# Engineering a nanobody against a Bacteroidota nucleotidyltransferase domain

The target is a polymerase beta nucleotidyltransferase domain-containing protein from Bacteroidota.

Target sequence: MTDLSFPLQNLDIAKAFLFGSSTKGTGRDFDILFISDDFEGVSRIKRAEKVKLNFLTENIDPICISEREFDRLTKQNSLFLSKILKSAILIYERQSS

Starting nanobody, numbered sequentially: QVQLQESGGGVVGPGGSLRLACAFSGRTSGINVAAWFRQTPGEERDFVAAILLSGDTTSYGDFVEGRFTITRDNAKNTVNLQMNFLKPEDTADYYCAALDSRNFSRLFSYWGQGTQVTVSS

Predicted structure:
Amino acid sequence: MTDLSFPLQNLDIAKAFLFGSSTKGTGRDFDILFISDDFEGVSRIKRAEKVKLNFLTENIDPICISEREFDRLTKQNSLFLSKILKSAILIYERQSS
Amino acid sequence: QVQLQESGGGVVGPGGSLRLACAFSGRTSGINVAAWFRQTPGEERDFVAAILLSGDTTSYGDFVEGRFTITRDNAKNTVNLQMNFLKPEDTADYYCAALDSRNFSRLFSYWGQGTQVTVSS
């Protein structure tokens, strides 16, 4: 028992949000926004691959951004981010010691 | 395994207030998120509010618009939904749900039986 990174091996997830149809509380397809500094310097396709390697059979459709990108998009009032976060559910947040 | 029990539903006039409570019992370790959903017959469930139990960060559905507040009471092991300025469209069965961080891929795996809120003139 430990406060391990959210169920993703080899990724230190800062935050994760459910969004879209996944916010109905049930369902098979998972729209999840993952935020991690481990995505720095990694292409969007490779980021999704890293996330999907941690899921055996789920139909996950991840959006993967860095903490720096998340902060920048938030400060810029990005329409992309605001649409995702509309009614989004925060499901994981890394705790500081 | 965790069990959830809702209470506090009832009938209220437009503009009124109700406070719902969700009591957690049984094995609560690993529960990371507590949430409220609502449903009217024949429709999909709608997200109302959620609280991240590791730091009390909250999320709300669009229609809430500042009228509802989710909080938790660790001493009573409850998660509460204060509902203000209620409208007829808020009429629904309200369900408490919990997400287990050990198996997030199942989303909200634990559900209460619901409590009815009716807002009528």
């Amino acid at each position: 028992m430990t406060d391990l990174s959210f169920p993703l091996q080899n990724l230190d997830i800062a935050k994760a949000f459910l969004f879209g149809s996944s916010t109905k509380g049930t369902g098979r397809d998972f729209d999840i926004l993952f935020i991690s500094d481990d995505f720095e310097g990694v292409s969007r396709i490779k980021r999704a691959e890293k996330v999907k390697l941690n899921f055996l059979t789920e139909n996950i459709d991840p959006i993967c951004i860095s903490e720096r990108e998340f902060d920048r998009l938030t400060k810029q009032n990005s329409l992309f981010l605001s649409k995702i976060l509309k009614s989004a559910i925060l499901i994981y947040e890394r705790q500081s010691s | 395994q965790v069990q959830l029990q809702e209470s506090g539903g009832g009938v209220v006039g437009p503009g009124g207030s109700l406070r719902l409570a969700c009591a957690f019992s049984g094995r609560t370790s690993g529960i990371n998120v507590a949430a409220w959903f609502r449903q009217t017959p024949g429709e999909e469930r709608d997200f109302v509010a959620a609280i991240l139990l590791s730091g009390d960060t909250t999320s709300y559905g669009d229609f809430v618009e500042g009228r509802f507040t989710i909080t938790r009471d660790n001493a009573k092991n409850t998660v509460n939904l204060q509902m203000n300025f209620l409208k007829p469209e808020d009429t629904a069965d309200y369900y408490c749900a919990a997400l287990d961080s050990r198996n997030f891929s199942r989303l909200f795996s634990y559900w209460g039986q619901g409590t009815q809120v009716t807002v009528s003139s």

Each effect rests on a computer model's assessment of the interface, so structures and outcomes alike are predicted, not measured.

## CDR3 and the hydrophobic patch

Step 1 makes Leu99→Phe in the binder's CDR3, where leucine rests against target Ile91. Of the two sequences, the variant is the better predicted binder, and it becomes the parent sequence. Phe99 keeps the same partner, and its larger ring probably covers that strand residue more fully.

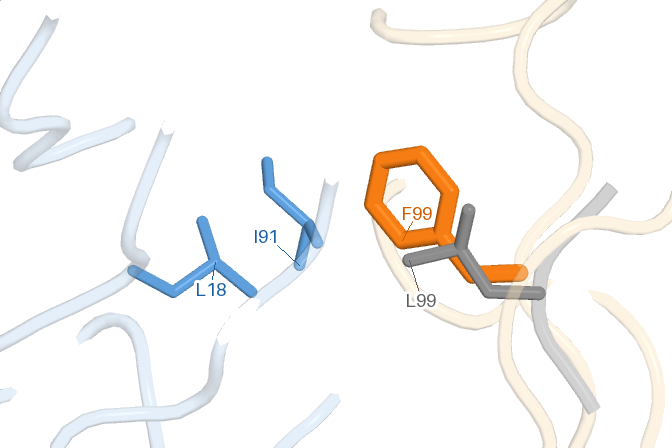
Leu99→Phe, with the old side chain gray, the new one orange, and target Leu18 and Ile91 blue. Here and below, any dashes link polar atoms that lie close in one sampled model; the text goes by what most predictions agree on, which may be fewer bonds.

Step 2 makes Phe104→Val/Arg106→Met/Leu107→Asn/Phe108→Asn. Arg106 only grazes the target, while the others cover a hydrophobic patch including target Phe6, Leu18, Phe30, Ile32, Phe55 and Ile89. In the prediction, this appears to compromise binding severely. No reliable pose emerges, plausibly because smaller or polar side chains cannot cover the patch.

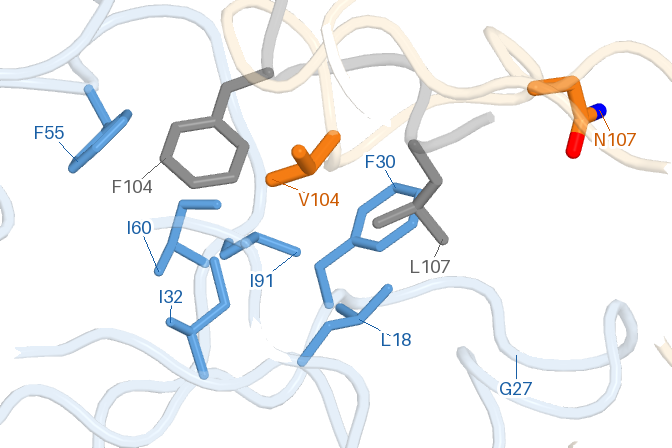
Phe104→Val/Leu107→Asn near target Leu18, Phe30, Ile32 and Phe55.

## CDR2 and CDR3 together

Step 3 makes Gly55→Val/Ser59→Thr/Phe104→Trp/Ser105→Val. Gly55 and Ser105 make little contact, Ser59 hydrogen-bonds to the backbone of target Leu90, and Phe104 occupies the patch. The combination is a predicted gain for binding and is carried forward. Val55 reaches target Glu93 and Gln95, Thr59 adds packing to its bond, Trp104 reaches target Leu4, Phe30 and Ile60, and Val105 meets target Met1. Broader packing probably helps, though no substitution can be singled out.

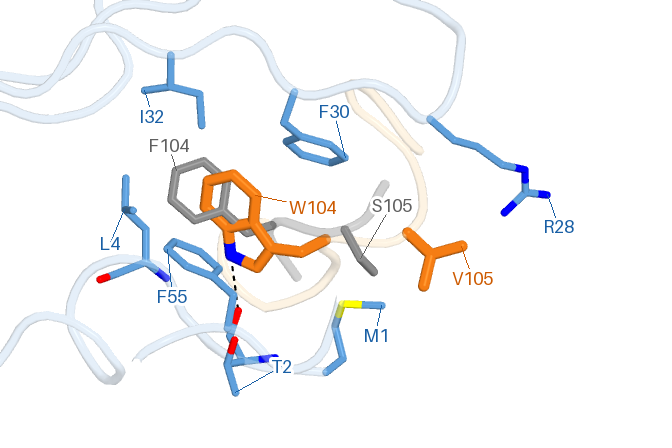
Phe104→Trp/Ser105→Val near target Met1, Leu4, Phe30 and Phe55.

Step 4 makes Leu52→Val/Ser54→Ile/Asn103→His/Trp104→Tyr. Leu52 spans target Leu90 to Glu93, the Ser54 backbone bonds to target Gln95, Asn103 touches target Met1, and Trp104 fills the patch. Of the two, the parent sequence is the better predicted binder. The pose shifts, Val52 retains only target Leu90, and His103 loses contact, suggesting poorer coverage of the strand.

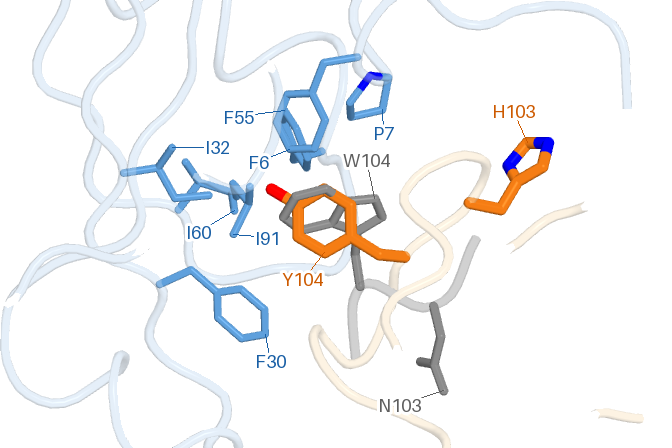
Asn103→His/Trp104→Tyr near target Phe6, Pro7, Ile32 and Phe55.

Step 5 makes Ser54→Ala/Arg102→Lys/Asn103→Lys, at residues touching target Gln95, Asp3 and Met1, respectively. As modelled, this appears to weaken binding. Lys102 only brushes target Asp3 and the other two disengage, which may explain the decline.

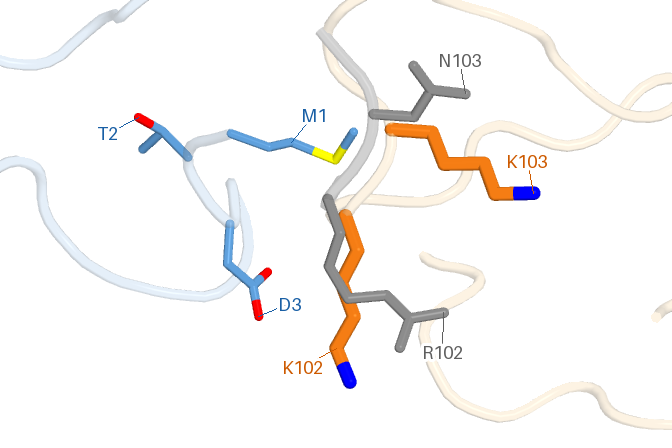
Arg102→Lys/Asn103→Lys near target Met1, Thr2 and Asp3.

Step 6 makes Arg102→Ser/Trp104→Leu/Leu107→Gly. Arg102 touches target Asp3, Trp104 sits in the patch, and Leu107 meets target Leu18, Ser22 and Phe30. The set is a predicted loss for binding. Leu104 still finds hydrophobic partners, but Ser102 and Gly107 touch almost nothing. Reduced nonpolar bulk is a likely cause.

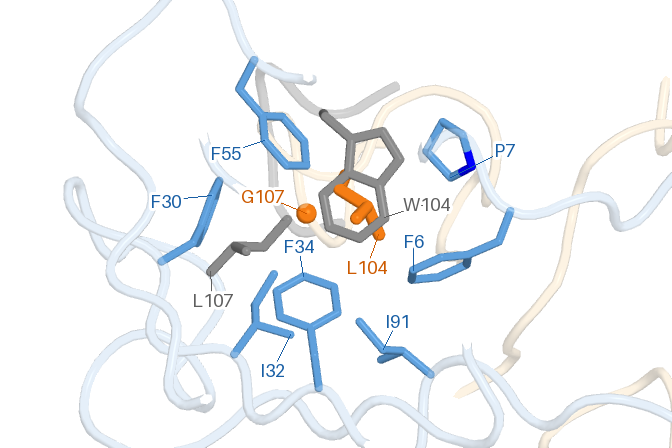
Trp104→Leu/Leu107→Gly near target Phe6, Phe30 and Phe55, with the parent overlaid on the new pose.

Step 7 makes Ser101→Trp in CDR3, where serine skims target Leu4. Neither sequence is the clearly better predicted binder, so the parent stays. Trp101 lies against target Ser5, Phe6 and Tyr92 and bonds to the backbone of target Ile91. These added contacts leave the tie unexplained.

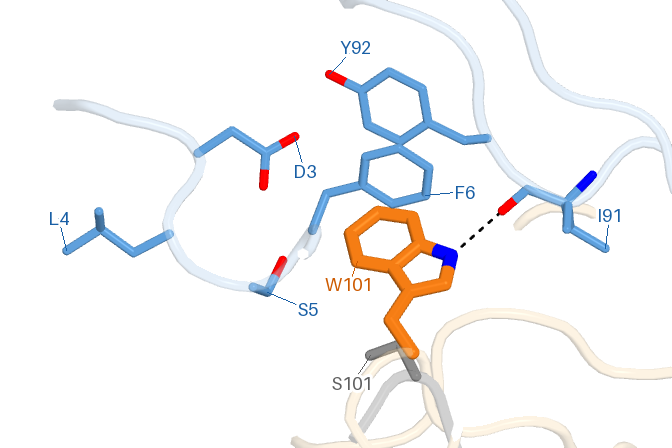
Ser101→Trp near target Ser5, Phe6, Ile91 and Tyr92.

## Along the target's C-terminal strand

Step 8 makes Thr57→Ile in CDR2, where threonine touches target Leu90 and hydrogen-bonds to target Glu93. The substitution appears to compromise predicted binding. Ile57 keeps the packing but has no hydroxyl for the bond, and binder Thr59 loses its hydrogen bond too. These polar links probably matter.

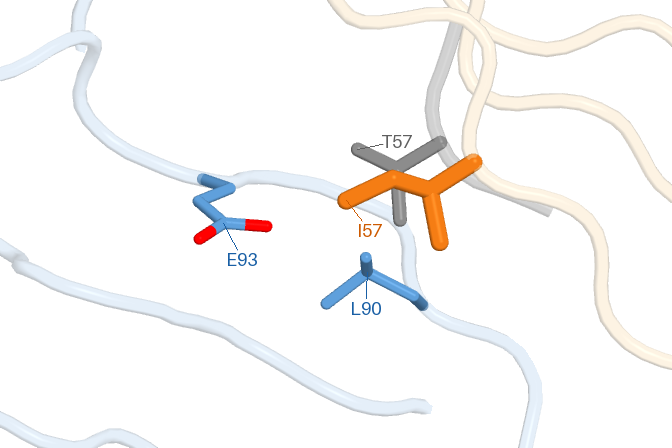
Thr57→Ile near target Leu90 and Glu93.

Step 9 makes Ser54→Gln/Thr59→Met/Leu107→Gln/Phe108→Gln. Ser54 and Thr59 bond to target Gln95 and Leu90, Leu107 lies on the patch, and Phe108 contacts target Gly25 and Ile89. This is a large predicted loss for binding. The nanobody cannot be placed with confidence, perhaps because glutamines suit the patch poorly and methionine lacks threonine's hydroxyl.

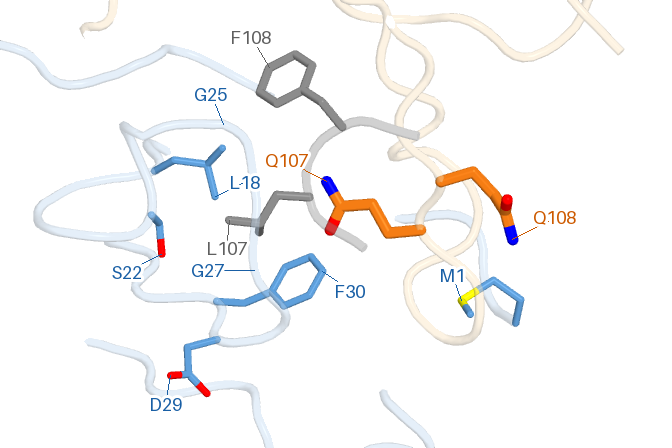
Leu107→Gln/Phe108→Gln, overlaid on the parent's pose, near target Leu18, Gly25 and Phe30.

Step 10 makes Asn32→Arg/Phe99→His/Val105→Met. Asn32 in CDR1 bonds to the backbone of target Ile91, Phe99 leans on the same residue, and Val105 touches target Met1. The parent sequence is by far the better predicted binder. Met105 moves to target Glu58, while Arg32 and His99 both release target Ile91, the likeliest source of the damage.

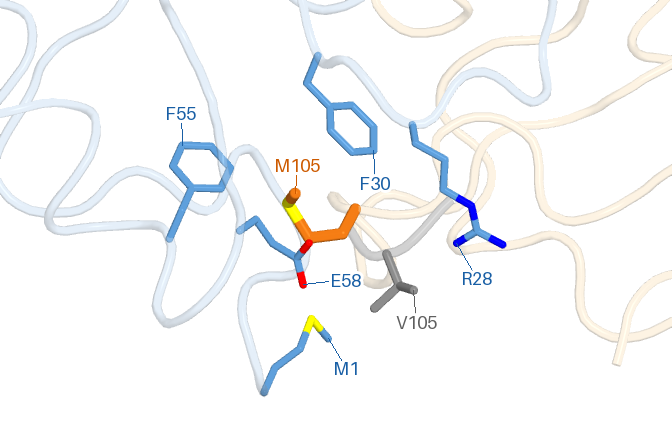
Val105→Met near target Met1, Phe55 and Glu58.

Step 11 makes Thr57→Ser, again at the residue touching target Leu90 and Glu93. In the model it appears neutral, and it is not kept. Ser57 gives up the packing but retains the hydrogen bond. Together with step 8, this suggests that the hydroxyl matters more than the methyl group.

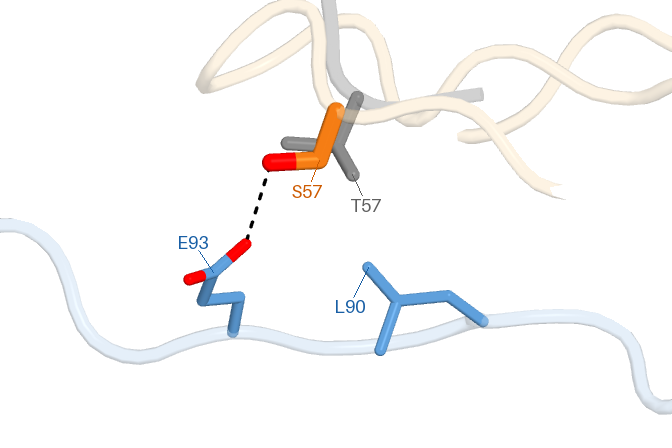
Thr57→Ser near target Leu90 and Glu93.

Step 12 makes Thr57→Ser/Ser101→Trp/Arg102→Ser. Thr57 bonds to target Glu93, Ser101 skims target Leu4, and Arg102 touches target Asp3. The combination is a predicted gain for binding and becomes the parent sequence. Ser57 and Trp101 repeat their earlier contacts, Ser102 makes none, and binder Asn32 loses its bond. Since the first two substitutions are neutral alone, the gain may come from Ser102 or from their combination, and the contacts do not settle which.

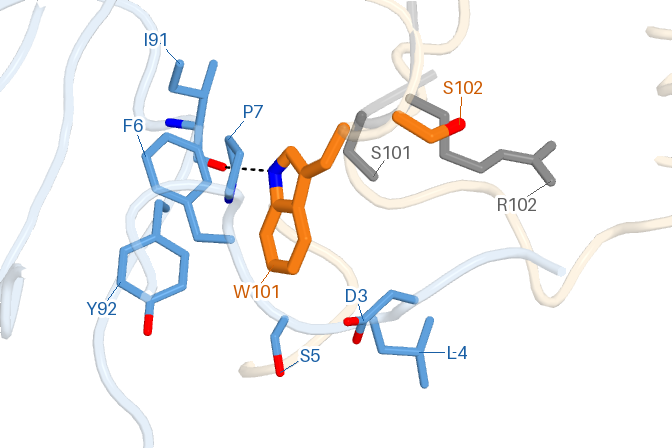
Ser101→Trp/Arg102→Ser near target Asp3, Phe6, Ile91 and Tyr92.

Step 13 makes Val33→Glu/Ser54→Thr/Phe108→Ile. Val33 in CDR1 touches target Ile91, Ser54 bonds to target Gln95, and Phe108 meets target Gly25 and Ile89. As computed, this appears to compromise binding greatly. No dependable pose results. A charge beside target Ile91 and the loss of an aromatic ring are both plausible causes.

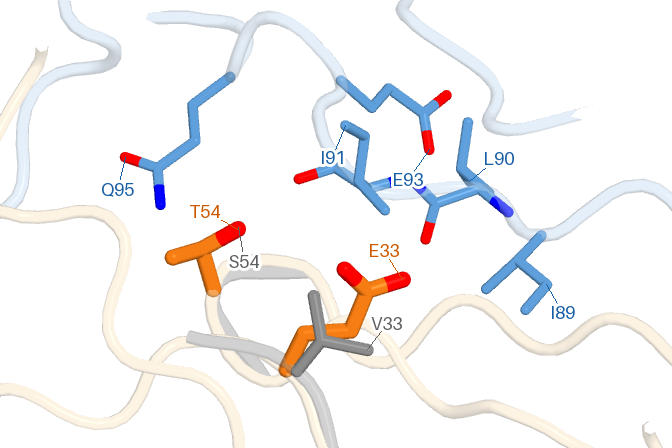
Val33→Glu/Ser54→Thr, overlaid on the parent's pose, near target Ile91 and Gln95.

Step 14 makes Gly30→Ser/Asp56→Gly/Thr59→Ser. Gly30 in CDR1 and Asp56 in CDR2 have no lasting contacts, whereas Thr59 engages target Leu90. The set is predicted to be binding-neutral, and the parent stays. Ser59 loses packing but keeps the hydrogen bond, so a hydroxyl again seems sufficient.

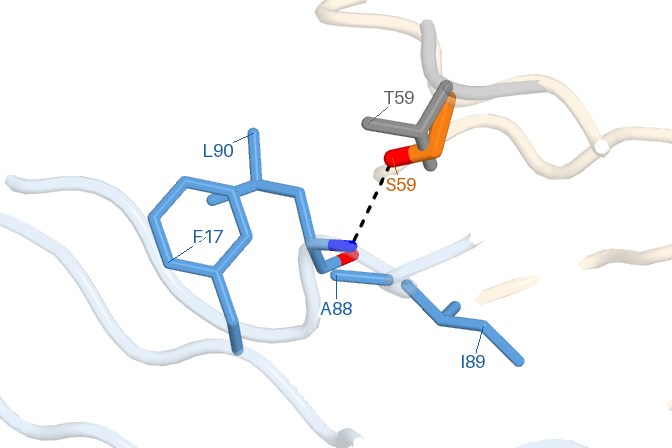
Thr59→Ser near target Ile89 and Leu90.

## Bulky side chains across strand and patch

Step 15 makes Leu52→Tyr/Ser54→Thr/Trp101→Arg. Leu52 lies along the strand, Ser54 bonds to target Gln95, and Trp101 rests against target Phe6 and Tyr92. Of the two, the parent sequence is much the better predicted binder. The variant has no trustworthy pose. Tyrosine may crowd the strand, and arginine may replace the indole ring poorly.

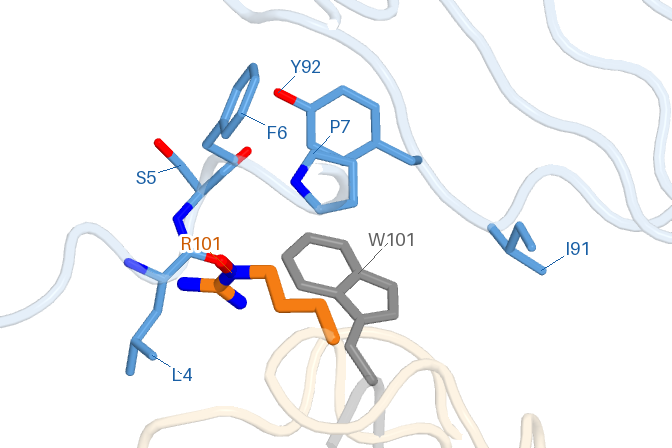
Trp101→Arg near target Phe6, Ile91 and Tyr92.

Step 16 makes Leu52→Phe/Arg106→Thr/Leu107→Ile. Leu52 covers the strand, Arg106 grazes target Gly27 and Phe30, and Leu107 meets target Leu18, Ser22 and Phe30. The set appears to weaken predicted binding sharply. Phe52 keeps its partners and Ile107 loses only target Ser22, but the framework salt bridges to target Lys24 and Lys86 disappear. Local contacts explain little, although altered side-chain shapes may unsettle the wider fit.

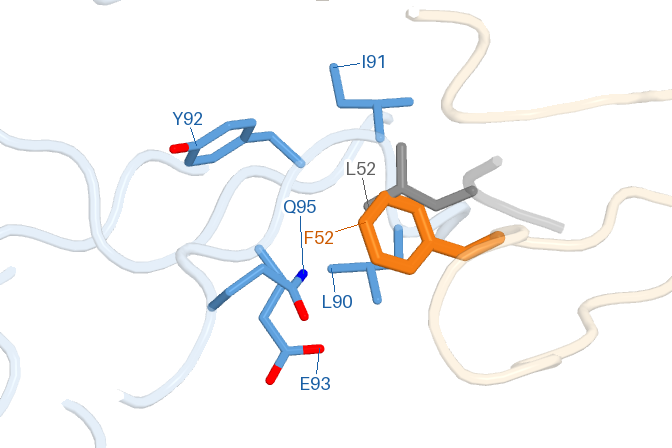
Leu52→Phe near target Leu90, Ile91, Tyr92 and Glu93.

Step 17 makes Asn32→Phe/Trp101→Leu/Leu107→Met/Phe108→Gln. Asn32 now lacks a stable partner, while the other three cover the patch and strand. The result is a large predicted loss for binding. The pose shifts, Phe32 reaches target Leu4 and Ile91, Leu101 leaves the strand, and Gln108 scarcely touches the target. Removing two aromatic anchors probably lets the nanobody slide.

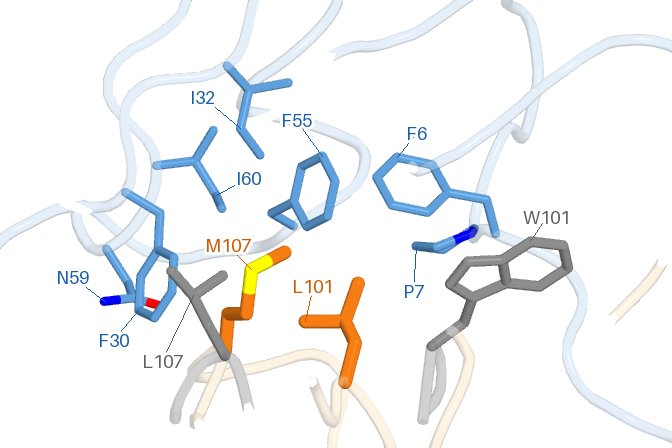
Trp101→Leu/Leu107→Met near target Phe6, Phe30, Phe55 and Asn59.

## The whole interface

The best design comes from step 12 and carries Gly55→Val/Thr57→Ser/Ser59→Thr/Leu99→Phe/Ser101→Trp/Arg102→Ser/Phe104→Trp/Ser105→Val. It is predicted to bind far better than the starting nanobody, with a confidently modelled interface.

Final sequence: QVQLQESGGGVVGPGGSLRLACAFSGRTSGINVAAWFRQTPGEERDFVAAILLSVDSTTYGDFVEGRFTITRDNAKNTVNLQMNFLKPEDTADYYCAAFDWSNWVRLFSYWGQGTQVTVSS

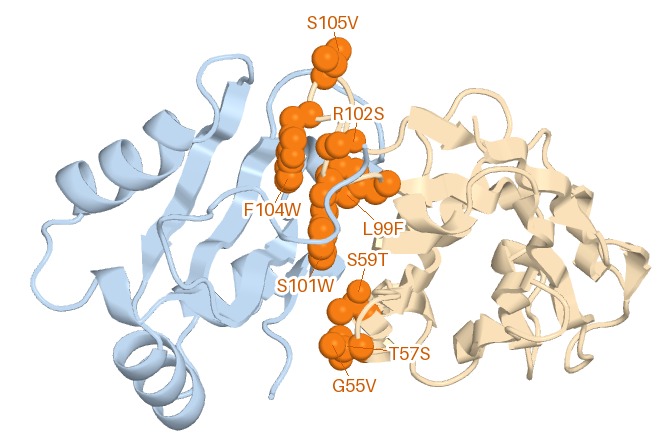
The final complex, with the target pale blue, the binder pale orange and substituted side chains as orange spheres.

The predictions favor large hydrophobic CDR3 side chains over the target's patch and its strand residues Ile89 and Ile91: aromatics at binder positions 99, 101, 104 and 108, and leucine at 107. Along the strand, they favor binder Val33 and Leu52, with small hydroxyl residues at 57 and 59 bonding to target Glu93 and the backbone of target Leu90. Framework Asp46 and Asp62, never varied here, pair with target Lys24 and Lys86.

The predictions disfavor removing the hydroxyl at binder position 57. They also disfavor reshaping Leu52, shrinking the CDR3 anchors, or putting polar or charged residues at 33, 99, 107 or 108, although these warnings rest on substitutions made in groups.